A binder at this site on the carrier domain-containing protein from Enterobacterales faced a mixed chemical problem. Methionines and tyrosines offered nonpolar surface, but they lay among acidic side chains, small hydroxyls and loop backbone, all of which are costly to strip of water unless given a new partner.

Target sequence: MEKLEEIKDFLSREIMIAMYMTPDELDQDTLFSSYGLESVTLTKIVVNINKRFLINLSVQDILPYQSVNKAANFIHSILEGKIS

The starting design, a helical minibinder of 76 residues: SPLTREEFIAALGEIIEKLQRQIARLARIAAELEEDESLSEEEREEIIEGIREIMRGLRRIIRELYRLIARYEASQ

Predicted structure:
């Protein structure tokens, strides 16, 4: 089972829960702003990311990566030690 | 004609921001309803599903507005 797909699934689930979305609404390349995702909600998701993957990201670390695919690739790189 | 290209794009951006705020308000209302003990589980779920459908509609409008902005920006 690939770590990247686990990260994508986790992020997708967190967004769907926070934004009251069904799976058919979520496109992993769509910008978070198109869902109406606010920084307060993103902050909560980042806390959950840190807990799930045992890392210490801030909201500012995620801001350049505003889609599930972009954010997941970034997190994956952190976990592999490529961006530290 | 009263609006420049940049003014029109800015006006669409303002509409998007308002829609994003309404989506956020609806999400907060739904979260409060999940804790509302005055409603049965069935009533709560039914109302939250209605809120989800409204939010889905607003998201579709936001996507269409972004597409319109992109088309207008490309029409140099």
């Amino acid at each position: 089972m690939e770590k990247l797909e686990e990260i994508k699934d986790f992020l997708s689930r967190e967004i769907m829960i926070a934004m009251y979305m069904t799976p058919d609404e979520l496109d992993q390349d769509t910008l978070f702003s198109s869902y109406g995702l606010e920084s307060v909600t993103l902050t909560k998701i980042v806390v959950n990311i840190n807990k799930r993957f045992l890392i210490n990201l801030s909201v500012q670390d995620i801001l350049p990566y505003q889609s599930v695919n972009k954010a997941a690739n970034f997190i994956h790189s952190i976990l592999e030690g490529k961006i530290s | 004609s009263p609006l420049t290209r940049e003014e029109f794009i800015a006006a669409l951006g303002e509409i998007i921001e308002k829609l994003q705020r309404q989506i956020a308000r609806l999400a907060r209302i739904a979260a409060e309803l999940e804790e509302d003990e005055s409603l049965s589980e069935e009533e709560r779920e039914e109302i939250i599903e209605g809120i989800r459908e409204i939010m889905r509609g607003l998201r579709r409008i936001i996507r269409e507005l972004y597409r319109l902005i992109a088309r207008y920006e490309a029409s140099q």

Nothing here was assayed: the structures and the binding outcomes were all predicted by a model. Each variant made one substitution in the incumbent, the best design up to that point, and was compared with it.

## A27→F

Placing phenylalanine at position 27, in the binder's first helix, lowered predicted affinity. The alanine had only grazed target A18 and Y20, and with the ring in its place the model could not settle on a bound arrangement. The space was probably too shallow for so large a side chain. The starting design remained the incumbent.

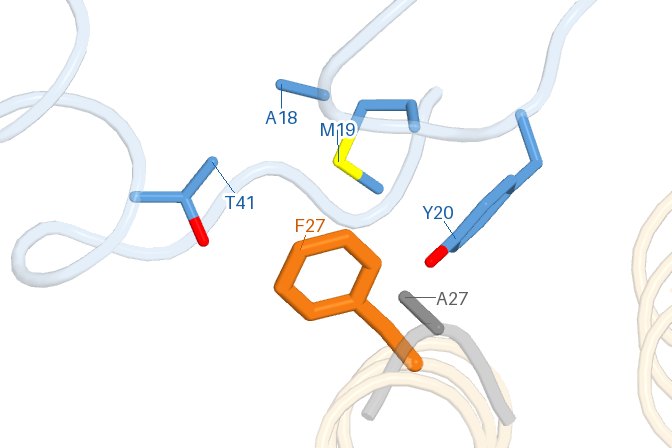
A27→F beside target A18, M19, Y20 and T41, with the old side chain in gray, the new one in orange and target residues in blue. Throughout, dashed lines are the polar contacts of just the one model drawn; the text follows the consensus of the predictions, so the two can differ.

## R59→D

With R59→D, in the second helix, the design was less likely to bind, by the model. The arginine had hydrogen-bonded to the backbone of target M19, lain against M21 and Y35, and formed a salt bridge with E25. The variant could not be placed reliably, presumably because aspartate lacked the reach for those contacts and brought negative charge toward target E25. R59 was kept.

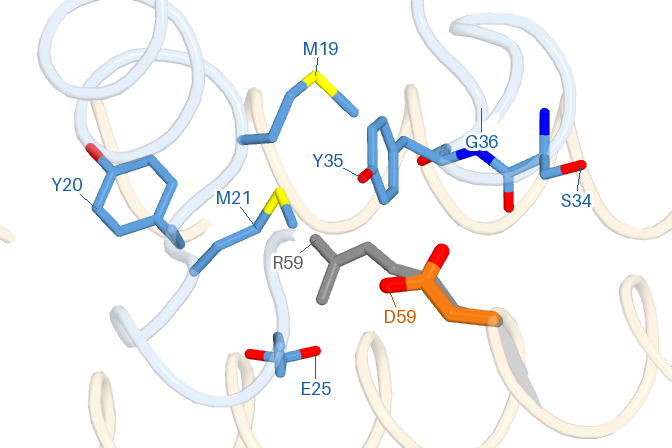
R59→D, with the variant laid onto the earlier design's pose, near target M19, M21, E25 and Y35.

## A27→V

Valine at binder position 27 raised predicted affinity sharply. Where alanine had scarcely reached the target, valine rested against its M19 and Y20. The added methyl groups seemed to fill a small hollow that could not accommodate phenylalanine. This variant became the incumbent.

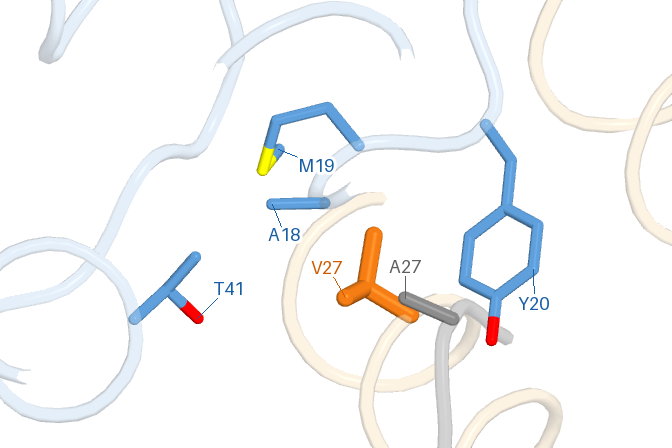
A27→V with target A18, M19, Y20 and T41.

## V27→S

Changing that valine to serine was predicted to impair binding severely. Valine's fit against target M19 and Y20 gave way to a complex the model could not define with confidence. Serine is both smaller and polar, so it probably left the hollow unfilled while putting a hydroxyl in nonpolar surroundings. V27 stayed.

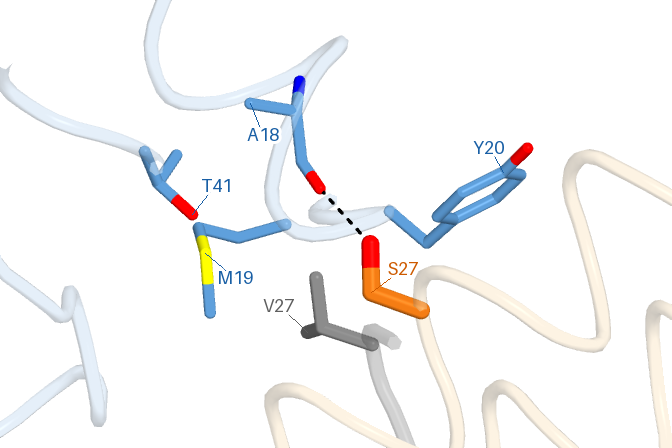
V27→S next to target A18, M19, Y20 and T41.

## R56→L

Predicted affinity fell with R56→L in the second helix. The arginine had made a hydrogen bond to target T22 and salt bridges to D24 and E25, whereas leucine merely leaned on E25. This acidic stretch of the target appeared to need a charged partner more than a hydrocarbon cover, and the arginine was retained.

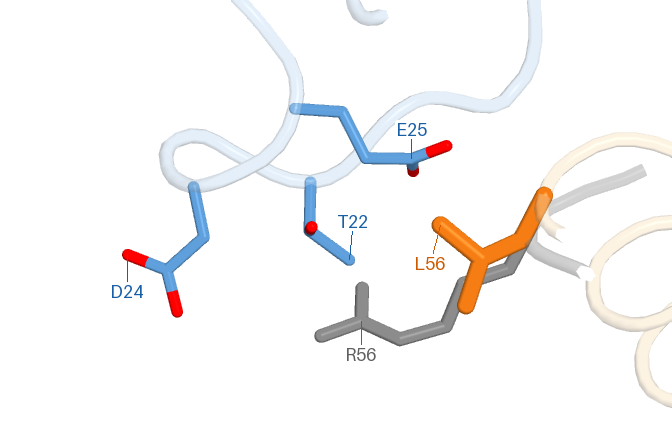
R56→L facing target T22, D24 and E25.

## R52→Y

One turn earlier in the same helix, R52→Y made the design far less likely to bind, by the model. The arginine had lain against target Y20. The tyrosine kept that contact and reached target T22, while binder Q20 gained packing against target S33. These contacts did not explain the loss, and the incumbent stood.

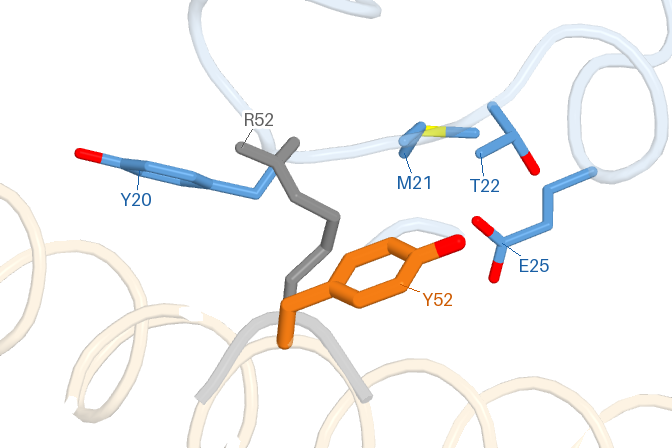
R52→Y among target Y20, M21, T22 and E25.

## Y66→E

Toward the end of the second helix, Y66→E was predicted to improve binding. The tyrosine had only brushed target S34, but glutamate formed a hydrogen bond with it, and binder Q20 also settled against target S33. A carboxylate is a good acceptor for a serine hydroxyl, and it probably served this edge of the interface better than a largely idle ring. E66 was carried forward with V27.

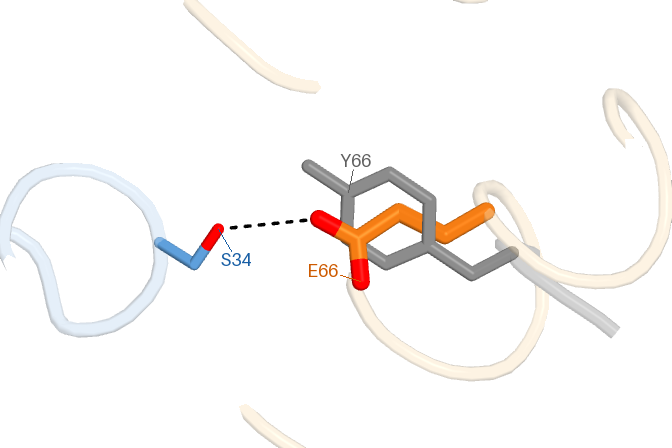
Y66→E beside target S34.

## A31→L

Leucine in place of A31, in the first helix, caused predicted affinity to fall. The alanine had hydrogen-bonded through its backbone to target Y20, and leucine replaced that bond with packing against the same residue. The added bulk may have disturbed the seating of the tyrosine by more than the new contact repaid. The substitution was dropped.

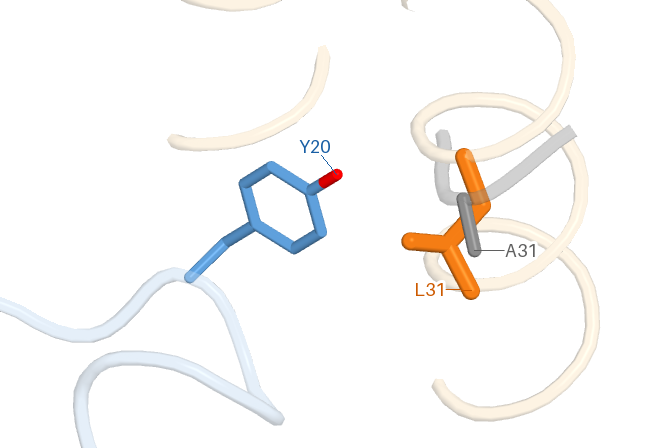
A31→L with target Y20.

## Q20→M

The first-helix substitution Q20→M left the design less likely to bind, by the model. Glutamine had hydrogen-bonded to the backbone of target S33 while touching S33 and G36. Methionine spread over target S33, S34 and G36 without that bond, and binder I23 lost contact with target G36. Broader nonpolar contact apparently could not replace a partner for the backbone, so Q20 remained.

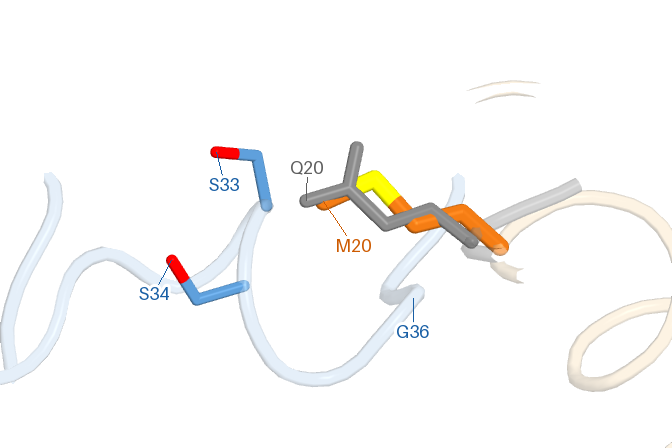
Q20→M against target S33, S34 and G36.

## A30→L

Enlarging A30 to leucine, in the first helix, was predicted to impair binding. Both side chains touched target Y20, but with leucine that tyrosine lost its hydrogen bond to the backbone of binder A31 and its packing with binder I48. The larger residue probably held the ring away from its other partners. Alanine was kept.

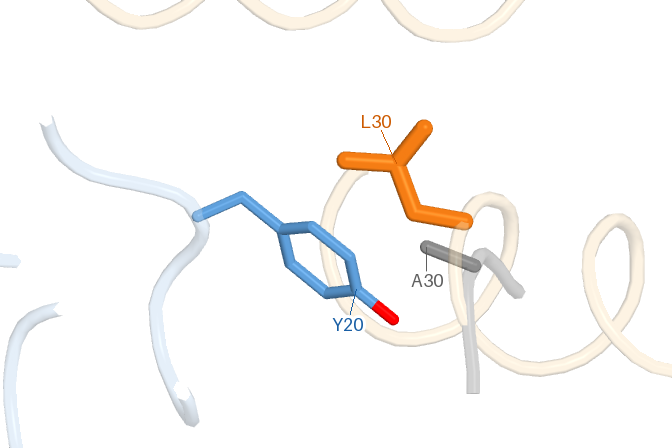
A30→L next to target Y20.

## Q20→D

Predicted affinity fell steeply when binder Q20 became aspartate. The new residue still touched target G36 but neither bonded to nor packed against S33. Elsewhere, binder I23 parted from target G36, and binder R59 lost a hydrogen bond to the backbone of target Y35. Aspartate is shorter than glutamine and lacks its amide donor, which may have loosened this whole end of the interface. The incumbent was unchanged.

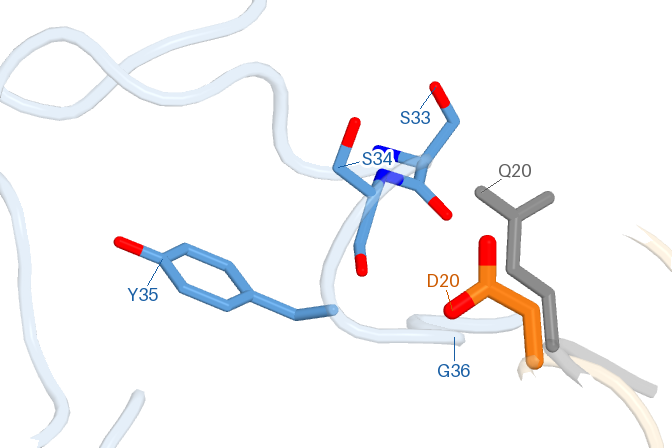
Q20→D near target S33, S34, Y35 and G36.

## I23→F

A turn further along the first helix, I23→F made binding much less likely, by the model. Isoleucine had sat against target G36, and no dependable bound structure emerged with phenylalanine. Packing against a glycine means approaching the main chain closely, which probably left no room for a rigid ring. I23 stayed.

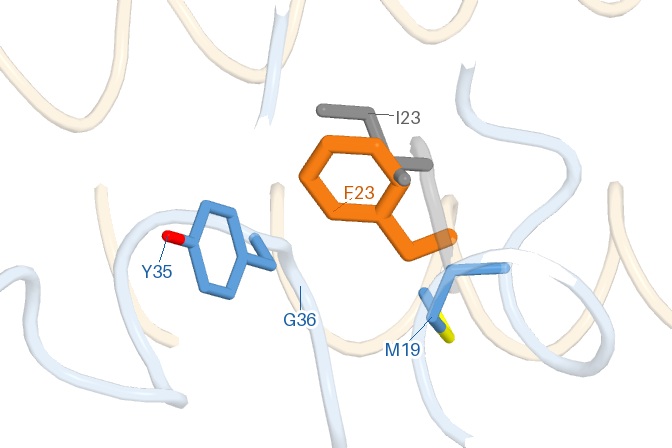
I23→F with target M19, Y35 and G36.

## V27→A

Returning binder position 27 to alanine lowered predicted affinity. Valine had engaged both M19 and Y20 of the target, while alanine reached only M19, and the bond from binder R59 to the backbone of target Y35 disappeared. Together with the phenylalanine and serine results, this suggested a space suited to a modest nonpolar side chain. Valine was retained.

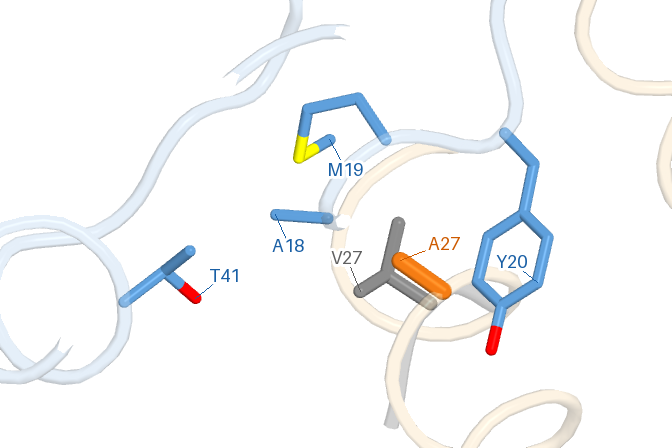
V27→A beside target A18, M19, Y20 and T41.

## Q20→S

Serine at binder position 20 was predicted to impair binding. It preserved the hydrogen bond to the backbone of target S33 but gave up glutamine's packing against S33 and G36. Methionine had offered packing without the bond and serine the reverse, so the position seemed to need both. Glutamine again remained.

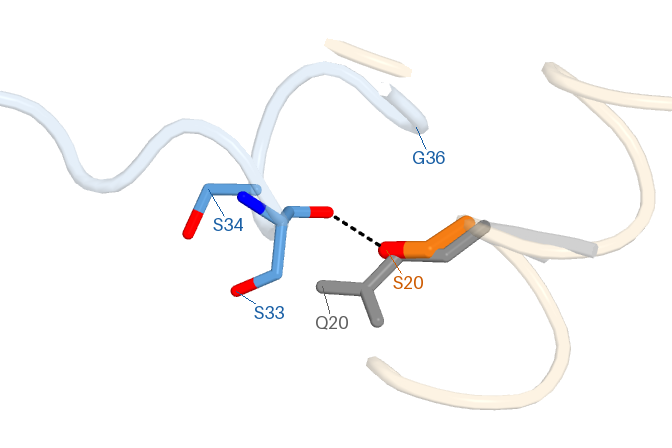
Q20→S facing target S33, S34 and G36.

## A31→E

With glutamate at position 31 of the first helix, predicted affinity rose. The backbone hydrogen bond to target Y20 gave way to a salt bridge with target K44. Leucine had lost the same bond and fared worse than alanine, which pointed to the charge pair as the source of the gain. E31 joined V27 and E66 in the incumbent.

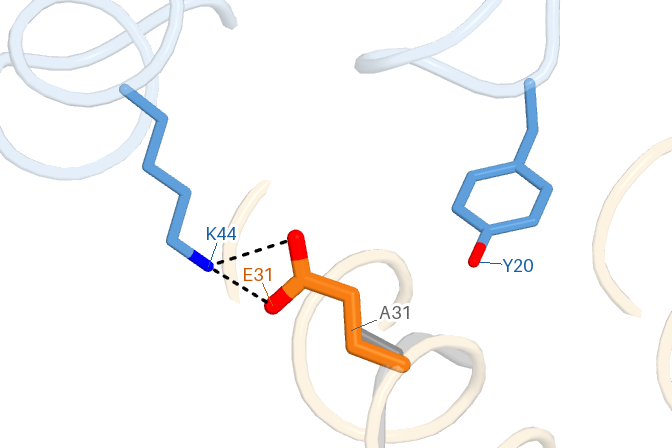
A31→E with target Y20 and K44.

## I62→R

In the second helix, I62→R brought a large fall in predicted affinity. Isoleucine had hardly met target S34, whereas arginine lay against it and hydrogen-bonded to its backbone. However, binder Q20 and I23 both came away from target G36, and binder R59 lost its bond to the backbone of target Y35. The long side chain appeared to win its contact by displacing more useful ones, and it was not adopted.

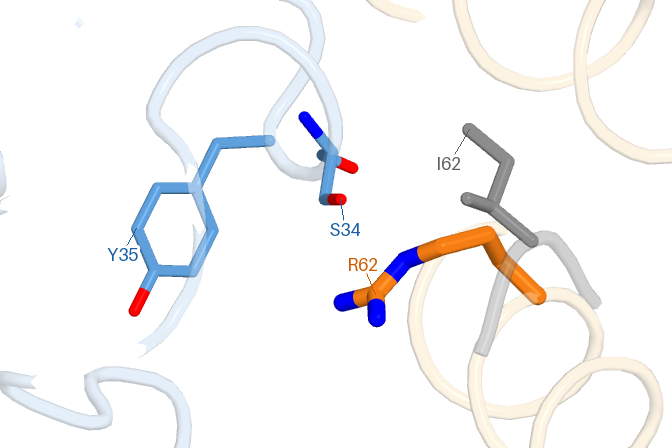
I62→R near target S34 and Y35.

## I23→V

Trimming binder I23 to valine left predicted affinity essentially unchanged. Isoleucine had touched target Y35 and G36, and valine touched only G36. The contact with Y35 therefore seemed to contribute little, provided a compact branched residue still covered the glycine. The incumbent kept its isoleucine.

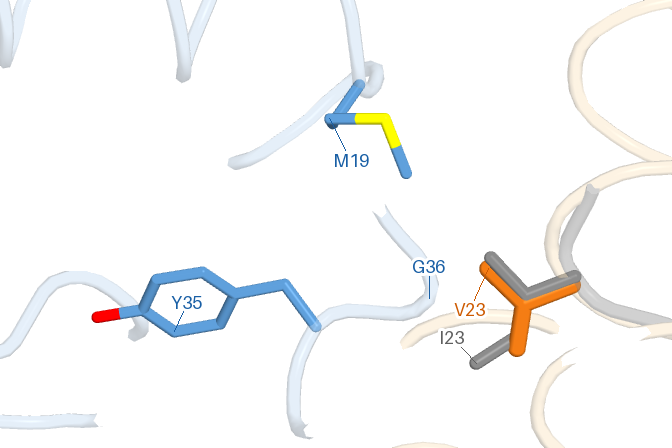
I23→V beside target M19, Y35 and G36.

## A30→I

Isoleucine at binder position 30 made the design less likely to bind, by the model. Like alanine it contacted target Y20, but binder I48 and M55 no longer did, and binder Q20 lost touch with target G36. As with leucine, the extra bulk probably crowded the tyrosine away from the second helix. A30 remained.

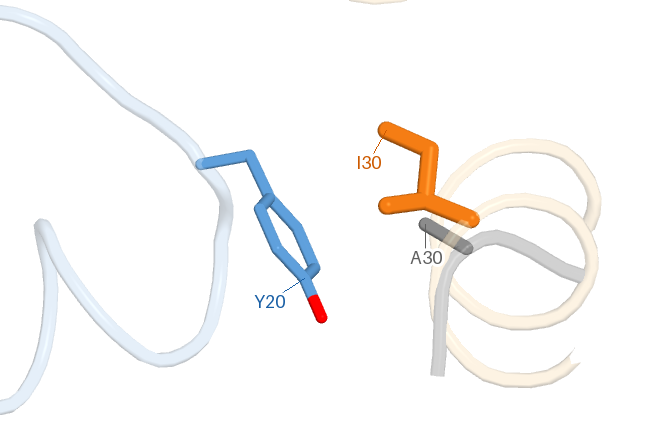
A30→I against target Y20.

## M55→I

The second-helix substitution M55→I was predicted to impair binding greatly. Methionine had rested against target Y20, while isoleucine made no persistent contact with the target, and binder Q20 also slipped off target G36. Although similar in volume, isoleucine branches near the backbone and probably could not match methionine's flexible reach. Methionine was kept.

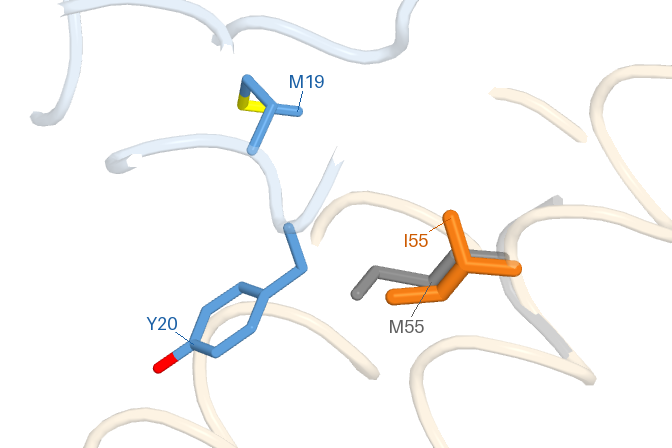
M55→I with target M19 and Y20.

## The final design

The best design overall carried A27→V/A31→E/Y66→E, and its predicted affinity was far above that of the start. The model placed its interface with confidence.

Final sequence: SPLTREEFIAALGEIIEKLQRQIARLVRIAEELEEDESLSEEEREEIIEGIREIMRGLRRIIRELERLIARYEASQ

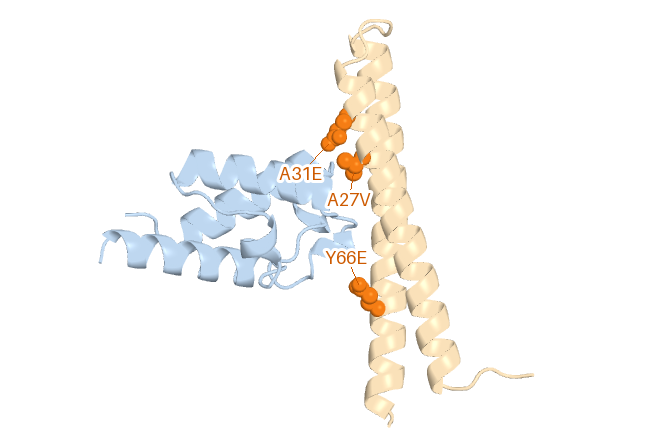
The whole final complex, with the target in pale blue, the binder in pale orange and the side chains that differ from the start as orange spheres.

## What this target wants

The predictions favored a binder that surrounded target Y20 without crowding it. Binder V27, A30, E34, I48, R52 and M55 formed that enclosure, with E34 adding a hydrogen bond. Position 27 did best with a compact nonpolar side chain against target M19 and Y20, position 30 with a very small one, and position 55 with a long, flexible one. Arginine was much preferred to tyrosine at 52, for reasons the contacts did not reveal.

Around this core, the model favored complementary charge: binder R56 and R59 toward the acidic patch of target D24 and E25, with R59 also bonding to target backbone, and binder E31 toward target K44. Binder R28 paired with target E38, though it was never varied. Along target S33 to G36, the preferred binder residues were a glutamine at 20 that could both bond and pack, isoleucine or valine at 23, and a hydrogen-bonding glutamate at 66.

The changes to avoid in the binder, by these predictions, were aromatic rings at 23 and 27, serine at 27, larger aliphatic residues at 30 and 31, removal of the arginines at 56 and 59, and arginine at 62. A new contact repeatedly failed to help when neighboring residues lost theirs.